# A nanobody against a DUF6471 protein: ranked interface variants

The starting design was a 122-residue nanobody (VHH) set against a largely helical face of a DUF6471 domain-containing protein from Betaproteobacteria.

Target sequence: MNREPGSRGLRPQSYEAWEQTAKELIEIEMMRRGIRYKQLSRLLEERGIYETPDQINRKVNRKRFSAAFLIACLCAMGVDTLPLK

Starting design: QVQLQESGGGLVQAGGSLRLSCTTSGFTSIIKVISWFRQAPGEEREFVGAIFLASGRTYYADSVKGRFTISRDNAKNTFYLQMNSLKTEDTAVYYCAAYTYTRDGELSIAYWGQGTQVTVSS

Co-folded model of the target and the binder:
Amino acid sequence: MNREPGSRGLRPQSYEAWEQTAKELIEIEMMRRGIRYKQLSRLLEERGIYETPDQINRKVNRKRFSAAFLIACLCAMGVDTLPLK
Amino acid sequence: QVQLQESGGGLVQAGGSLRLSCTTSGFTSIIKVISWFRQAPGEEREFVGAIFLASGRTYYADSVKGRFTISRDNAKNTFYLQMNSLKTEDTAVYYCAAYTYTRDGELSIAYWGQGTQVTVSS
């Protein structure tokens, strides 16, 4: 148990929980819009970002993609605001 | 192989509350997301909200955020949609849906419930 002041006692899996959250942010916006990886690949390509459906699939499921990848995916899908809670 | 059964629909006055249930059975270990959708007459099915089973996190459509809450019972086979501050615009058939991974690893709806009618009167 972490009792140190100034920190909420970062749990060993707290970063992993944020990685899962990042994956879920992409997945939920795809679910809301009925967008599949093939369509997302085309939307990214329209913005000059070249990711195959398989590359997107791998990145999303590994959960350790860059912030730039996350932002690009959300913007390509037309997301204006990002719910973090 | 997975069955979903909704219950709890009915008639309620505007401003009221209603709780829907979605009971899962069968080979439920493959389910990754439970979501709620609704469909009003003459409209397409609309996403309402979802719960990701791995994280327990919930997500909602803007039209219901702050009013609707998704939760899961202790047995983990029943999911609830608590609907508060109901409006006439919430009148619809409500469906639960289960997402699984396809063989290619894509998250997709594999199972739907039969739907339950919610009617909000003014």

The binder's CDR2 lay across target Thr21, Glu24, Glu27 and Ile28, while its framework residue Phe47 rested on target Ile28 and Arg32. CDR3 reached target Lys23, Glu27, Met31, Arg36, Tyr37 and Asn57. Numbering is sequential along each chain, with no antibody scheme applied.

All structures and effects on binding were computed predictions, not measurements. Each round was built on and compared with the baseline, the best design up to that point.

## CDR2 and CDR3 along the target's Thr21 to Met31 stretch

In round 1, S55N ranked about the same as the start and was not kept. Binder Ser55 in CDR2 hydrogen-bonded to target Glu24, and so did asparagine, suggesting that either small donor suited this carboxylate.

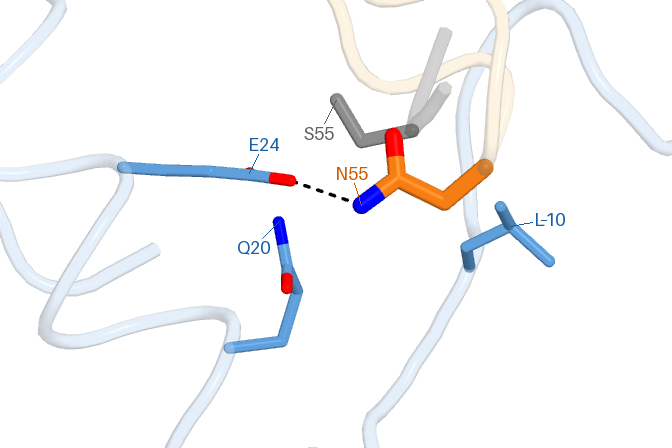
S55N near target Leu10, Gln20 and Glu24, with the old side chain in gray, the new one in orange and target residues in blue. The close-ups each come from a single predicted structure, whose polar contacts are dashed; the discussion ignores those that don't recur across predictions.

Round 2 tried Y99M in CDR3, and the ranking held level. Methionine lay against target Met31 as tyrosine had, so this contact did not appear to require an aromatic ring. The baseline stayed as it was.

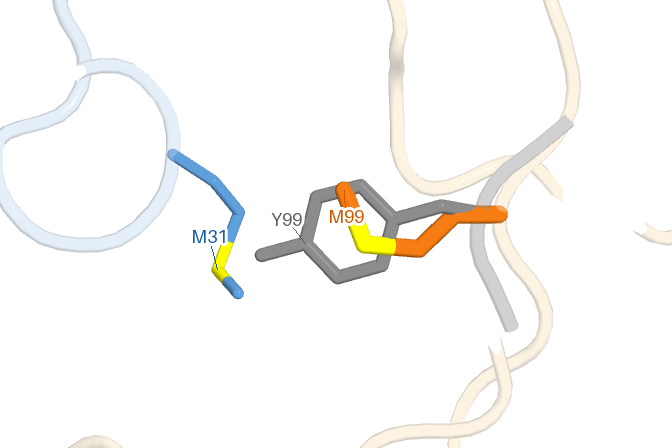
Y99M beside target Met31.

F52Q, in round 3, ranked worse and was dropped. The CDR2 phenylalanine had spanned target Glu24, Glu27 and Ile28. Glutamine still touched Glu24 and made a hydrogen bond to Glu27, but lost Ile28. The polar bond probably could not replace the ring's broad nonpolar coverage of the helix.

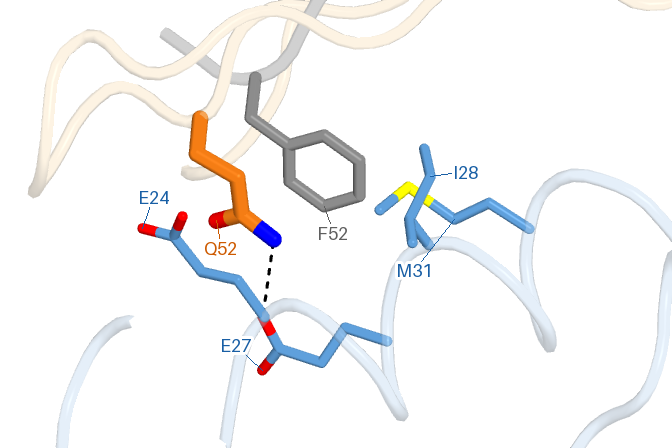
F52Q with target Glu24, Glu27, Ile28 and Met31.

With R57N in round 4, the design ranked better and became the baseline. Binder Arg57 in CDR2 had leaned on target Thr21. The shorter asparagine instead hydrogen-bonded to target Glu24, joining binder Ser55 and Tyr59 around that carboxylate. Arginine had formed no salt bridge there despite its charge, so a well-placed neutral donor seemed the more useful partner.

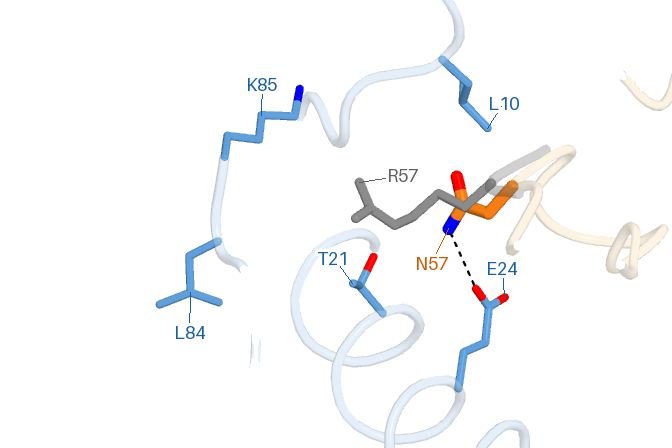
R57N with target Leu10, Thr21, Glu24, Leu84 and Lys85.

## Around target Lys23, Glu27 and Asn61

Round 5 introduced Y101E, with no real change in rank. In the baseline, the CDR3 residue Tyr101 hydrogen-bonded to target Lys23 and Glu27, whereas glutamate only grazed Lys23. Those bonds apparently contributed little. The mutation was not adopted.

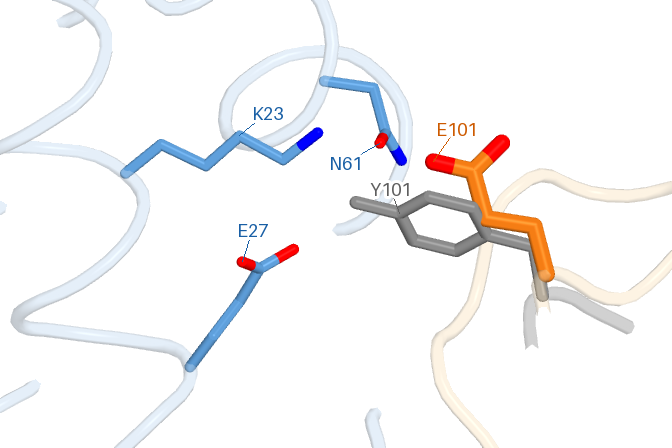
Y101E near target Lys23, Glu27 and Asn61.

The opposite charge, Y101R in round 6, also ranked level. Arginine formed a salt bridge with target Glu27 but sat close to the positive target Lys23, so attraction and repulsion may have cancelled. Tyrosine stayed.

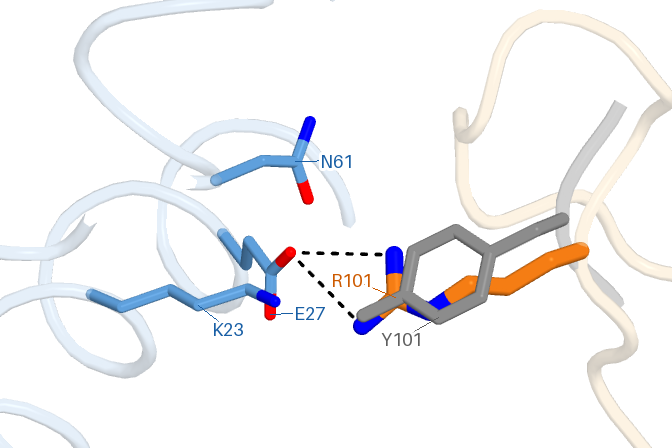
Y101R near target Lys23, Glu27 and Asn61.

Round 7 combined Y59G, Y99M and G105R, which together ranked about the same and were set aside. Binder Tyr59 had hydrogen-bonded to target Glu24 and covered both Glu24 and Ile28; glycine kept only a faint contact with Ile28. Binder Met99 still met target Met31, and binder Arg105 added packing against target Asn61 to an existing backbone hydrogen bond. The nanobody also shifted, bringing its Phe47 and Phe52 onto target Met31 and its Asp62 into a salt bridge with target Arg32. These gains may have offset the missing ring at position 59.

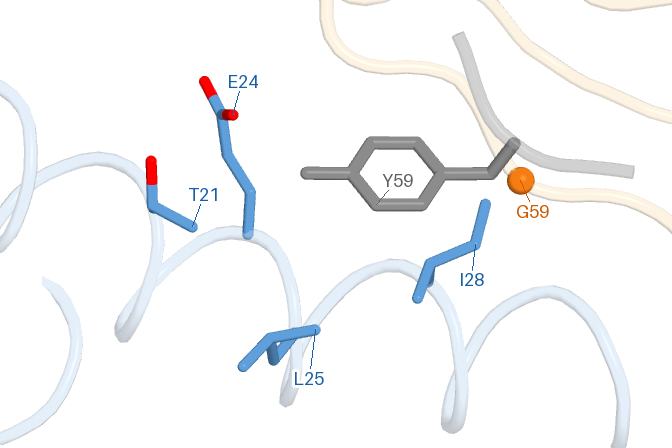
Y59G with target Thr21, Glu24, Leu25 and Ile28.

Y101W left the ranking essentially unchanged in round 8 and was not retained. The larger ring merely brushed target Lys23, Glu27 and Asn61, without the tyrosine's hydrogen bonds, which again suggested a tolerant position.

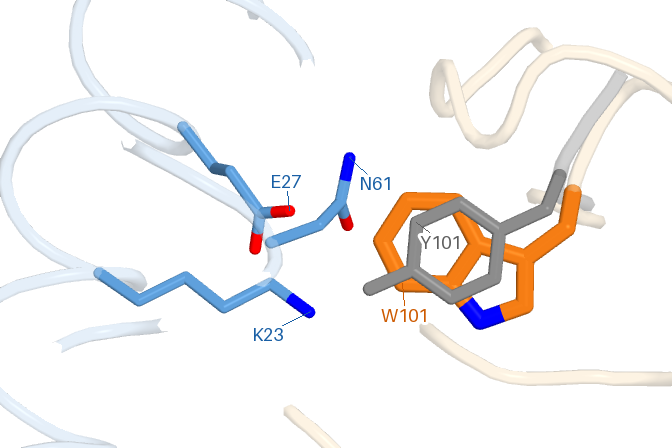
Y101W beside target Lys23, Glu27 and Asn61.

## CDR3 and its neighbours near target Met31, Arg36 and Asn61

In round 9, A54E, G105L and S108V together ranked better, and all three entered the baseline. In CDR2, Ala54 had made no lasting contact, and glutamate only skimmed target Gln20 and Lys63. Binder Leu105 kept the glycine's backbone bond to target Asn61 and also packed against that residue. Binder Val108 exchanged the serine's hydrogen bond to target Arg36 for packing, and binder Phe52 gained contact with target Met31. Added nonpolar contact was a plausible cause, but no single mutation could be credited.

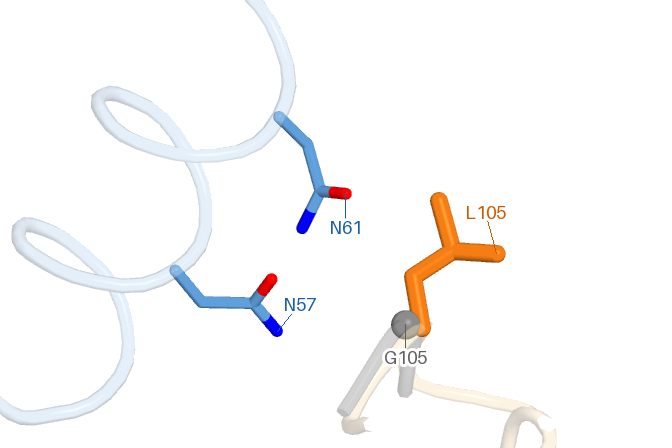
G105L with target Asn57 and Asn61.

Round 10, Y101G, ranked on a par with the new baseline and was not carried forward. Glycine made no stable contact, so the hydrogen bond to target Lys23 disappeared. The backbone bond from binder Leu105 to target Asn61 went too. Even removing the side chain at position 101 had little predicted cost.

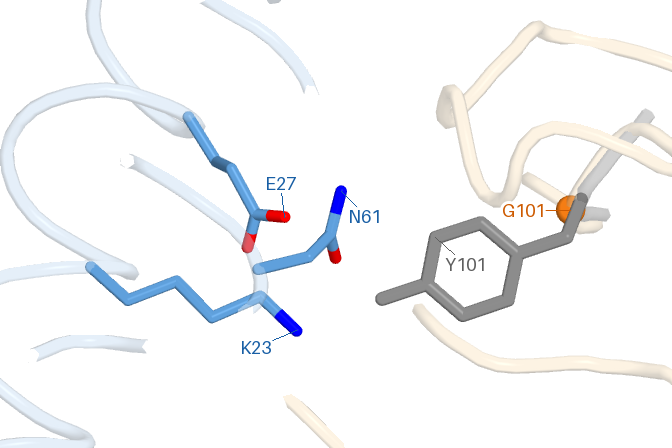
Y101G near target Lys23, Glu27 and Asn61.

Y99A ranked better in round 11 and joined the baseline. Alanine still touched target Met31, and the contact changes lay elsewhere. Binder Tyr59 moved from target Ile28 to Leu25, binder Tyr101 settled against target Glu27, and the backbone of binder Leu105 bonded to target Tyr37. Binder Phe52 lost its contacts with target Glu27 and Met31. Since methionine had made no difference in an earlier background, a much smaller side chain may have been needed for the loops to reseat.

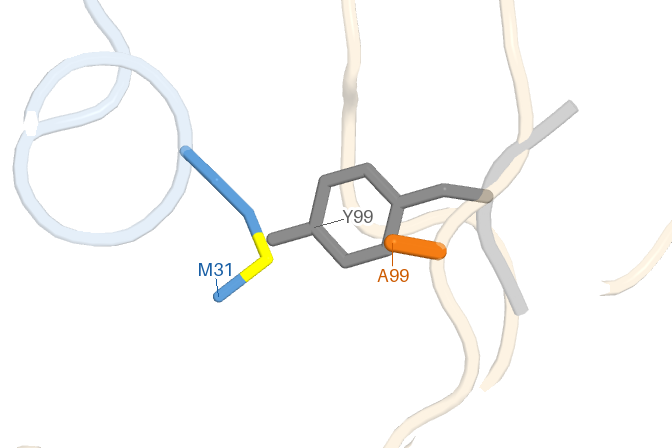
Y99A beside target Met31.

Y101R, L105G and V108I made up round 12 and ranked about the same, leaving the baseline in place. Binder Arg101 again paired with target Glu27 while lying near Lys23. Binder Gly105 lost the leucine's bond to target Tyr37 and its packing on Asn61, and binder Ile108 scarcely reached target Arg36. Elsewhere, binder Lys65 met target Pro83, while binder Asp104 lost its backbone bond to target Asn57. The contacts did not explain why these losses were tolerated.

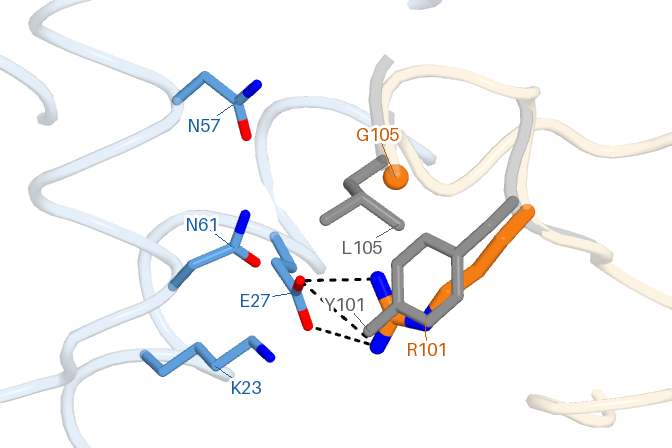
Y101R and L105G with target Lys23, Glu27, Asn57 and Asn61.

For L107V in round 13, the ranking was much the same. Valine rested on target Glu27 and Met31 as leucine had, so either aliphatic side chain seemed adequate. Binder Phe52 regained target Glu27 as binder Tyr101 let go of it. Leucine was retained.

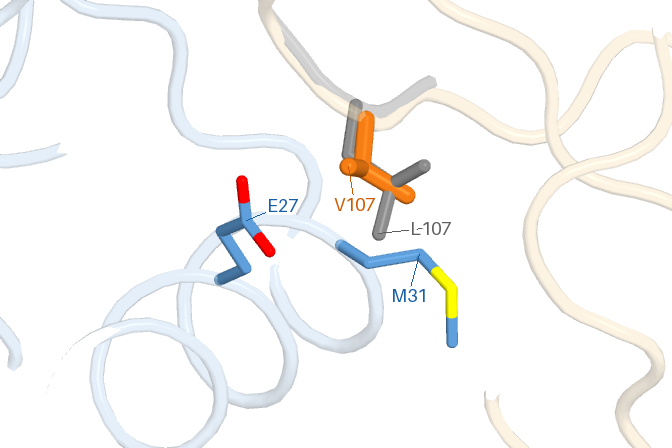
L107V with target Glu27 and Met31.

Round 14 brought together N57T, A99Y and Y101R; the design ranked far worse and was discarded. Binder Thr57 lost the asparagine's hydrogen bond to target Glu24, the bulky Tyr99 returned against target Met31, and binder Arg101 again lay near target Lys23 and Glu27. The nanobody moved, separating its Tyr59 from target Leu25 and its Leu107 from target Met31, and breaking the bond from its Leu105 to target Tyr37. Y101R had been neutral alone, so undoing the gains at positions 57 and 99 was the likelier cause, although this round did not separate the mutations.

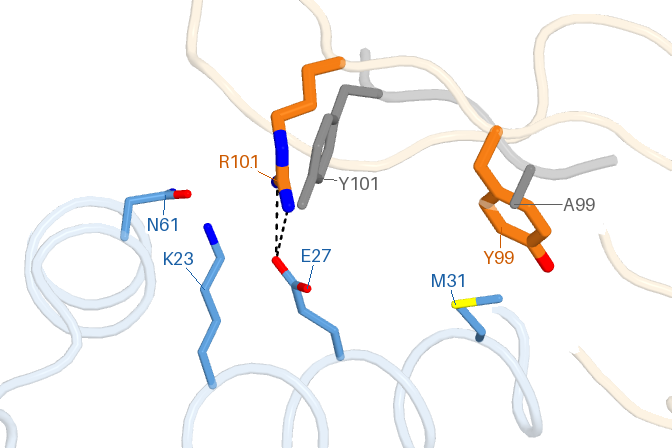
Y101R and A99Y with target Lys23, Glu27, Met31 and Asn61.

In round 15, I109L ranked level with the baseline and was not kept. Both isomers at this CDR3 position contacted target Met31, which appeared insensitive to where the side chain branched.

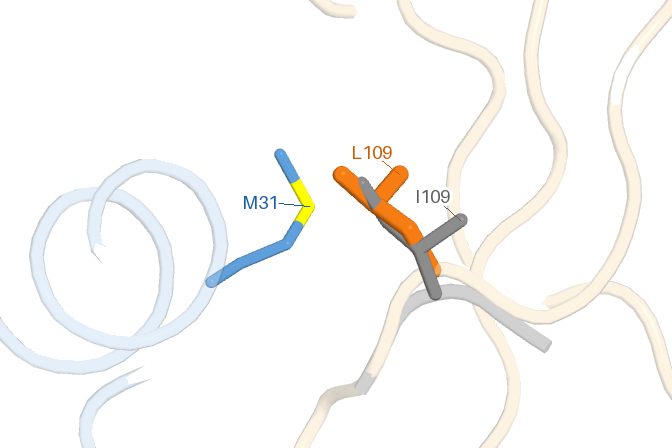
I109L beside target Met31.

## The charged sites at target Glu24 and Arg36

Y59D, the mutation in round 16, ranked worse and was rejected. Binder Tyr59 had hydrogen-bonded to target Glu24 and lain against Glu24 and Leu25. Aspartate lost these contacts and placed a negative charge near target Glu29. Glycine had been tolerated here alongside other mutations, so repulsion may have mattered in addition to the loss of the ring.

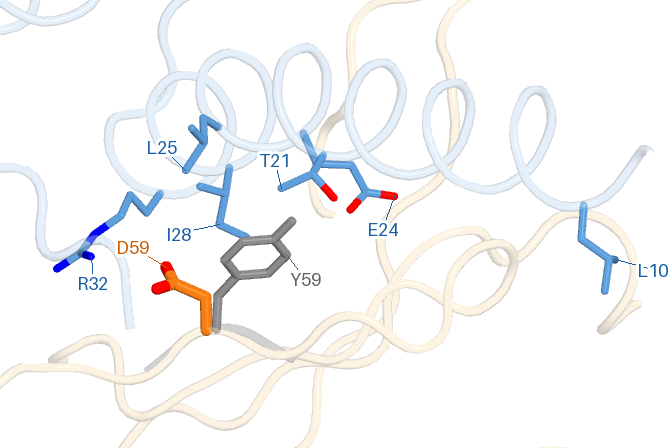
Y59D with nearby target residues, including Glu24, Leu25 and Ile28.

Round 17 tested E106D, which ranked about the same and did not replace the baseline. Aspartate kept the contact with target Arg36 and the hydrogen bond to the target Tyr37 backbone. It lacked the glutamate's salt bridge to Arg36 and its packing against Tyr37, suggesting that neither was essential.

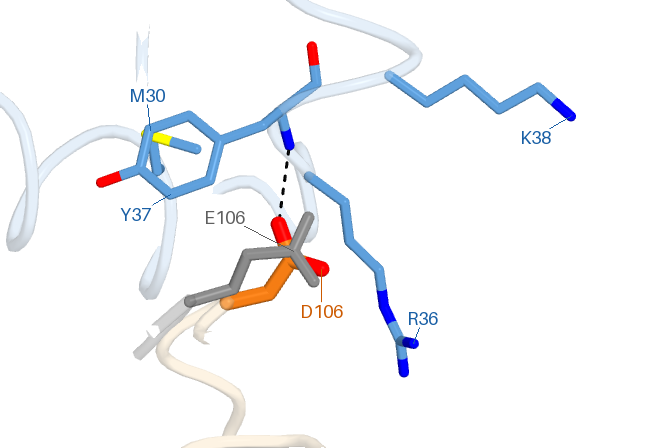
E106D with target Met30, Arg36, Tyr37 and Lys38.

## The whole interface

The best design was the baseline set in round 11, carrying A54E, R57N, Y99A, G105L and S108V. It ranked far better than the start, and its interface was predicted with confidence.

Final design: QVQLQESGGGLVQAGGSLRLSCTTSGFTSIIKVISWFRQAPGEEREFVGAIFLESGNTYYADSVKGRFTISRDNAKNTFYLQMNSLKTEDTAVYYCAAATYTRDLELVIAYWGQGTQVTVSS

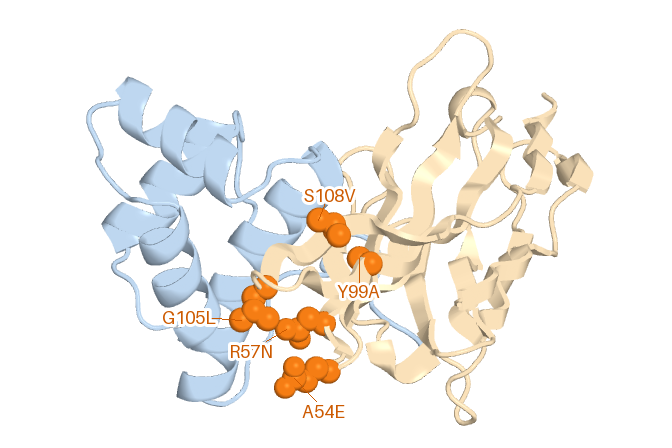
The final complex, with the target in pale blue, the binder in pale orange and side chains that differ from the start as orange spheres.

Against this target, the predictions favor neutral hydrogen-bond donors gathered around its Glu24: serine or asparagine at binder position 55, asparagine at 57 and tyrosine at 59. They also favor an aromatic ring at binder position 52, covering target Ile28 together with framework Phe47, which was never varied. Around target Met31, the preference is for a compact nonpolar surface, with alanine at binder position 99 supported by Val33 and aliphatic side chains at 107 and 109.

Toward target Arg36, Tyr37 and Asn61, the predictions accept either acidic residue at binder position 106. They favor binder Leu105 and Val108 only as part of a set with Glu54, and positions 105 and 108 later tolerated a combined change. Binder position 101 accepted every single substitution tried, despite its modelled hydrogen bonds. The changes they disfavor in the binder are glutamine in place of the ring at 52, an acid at 59 near target Glu29, a residue at 57 that fails to bond to target Glu24, and a bulky side chain at 99.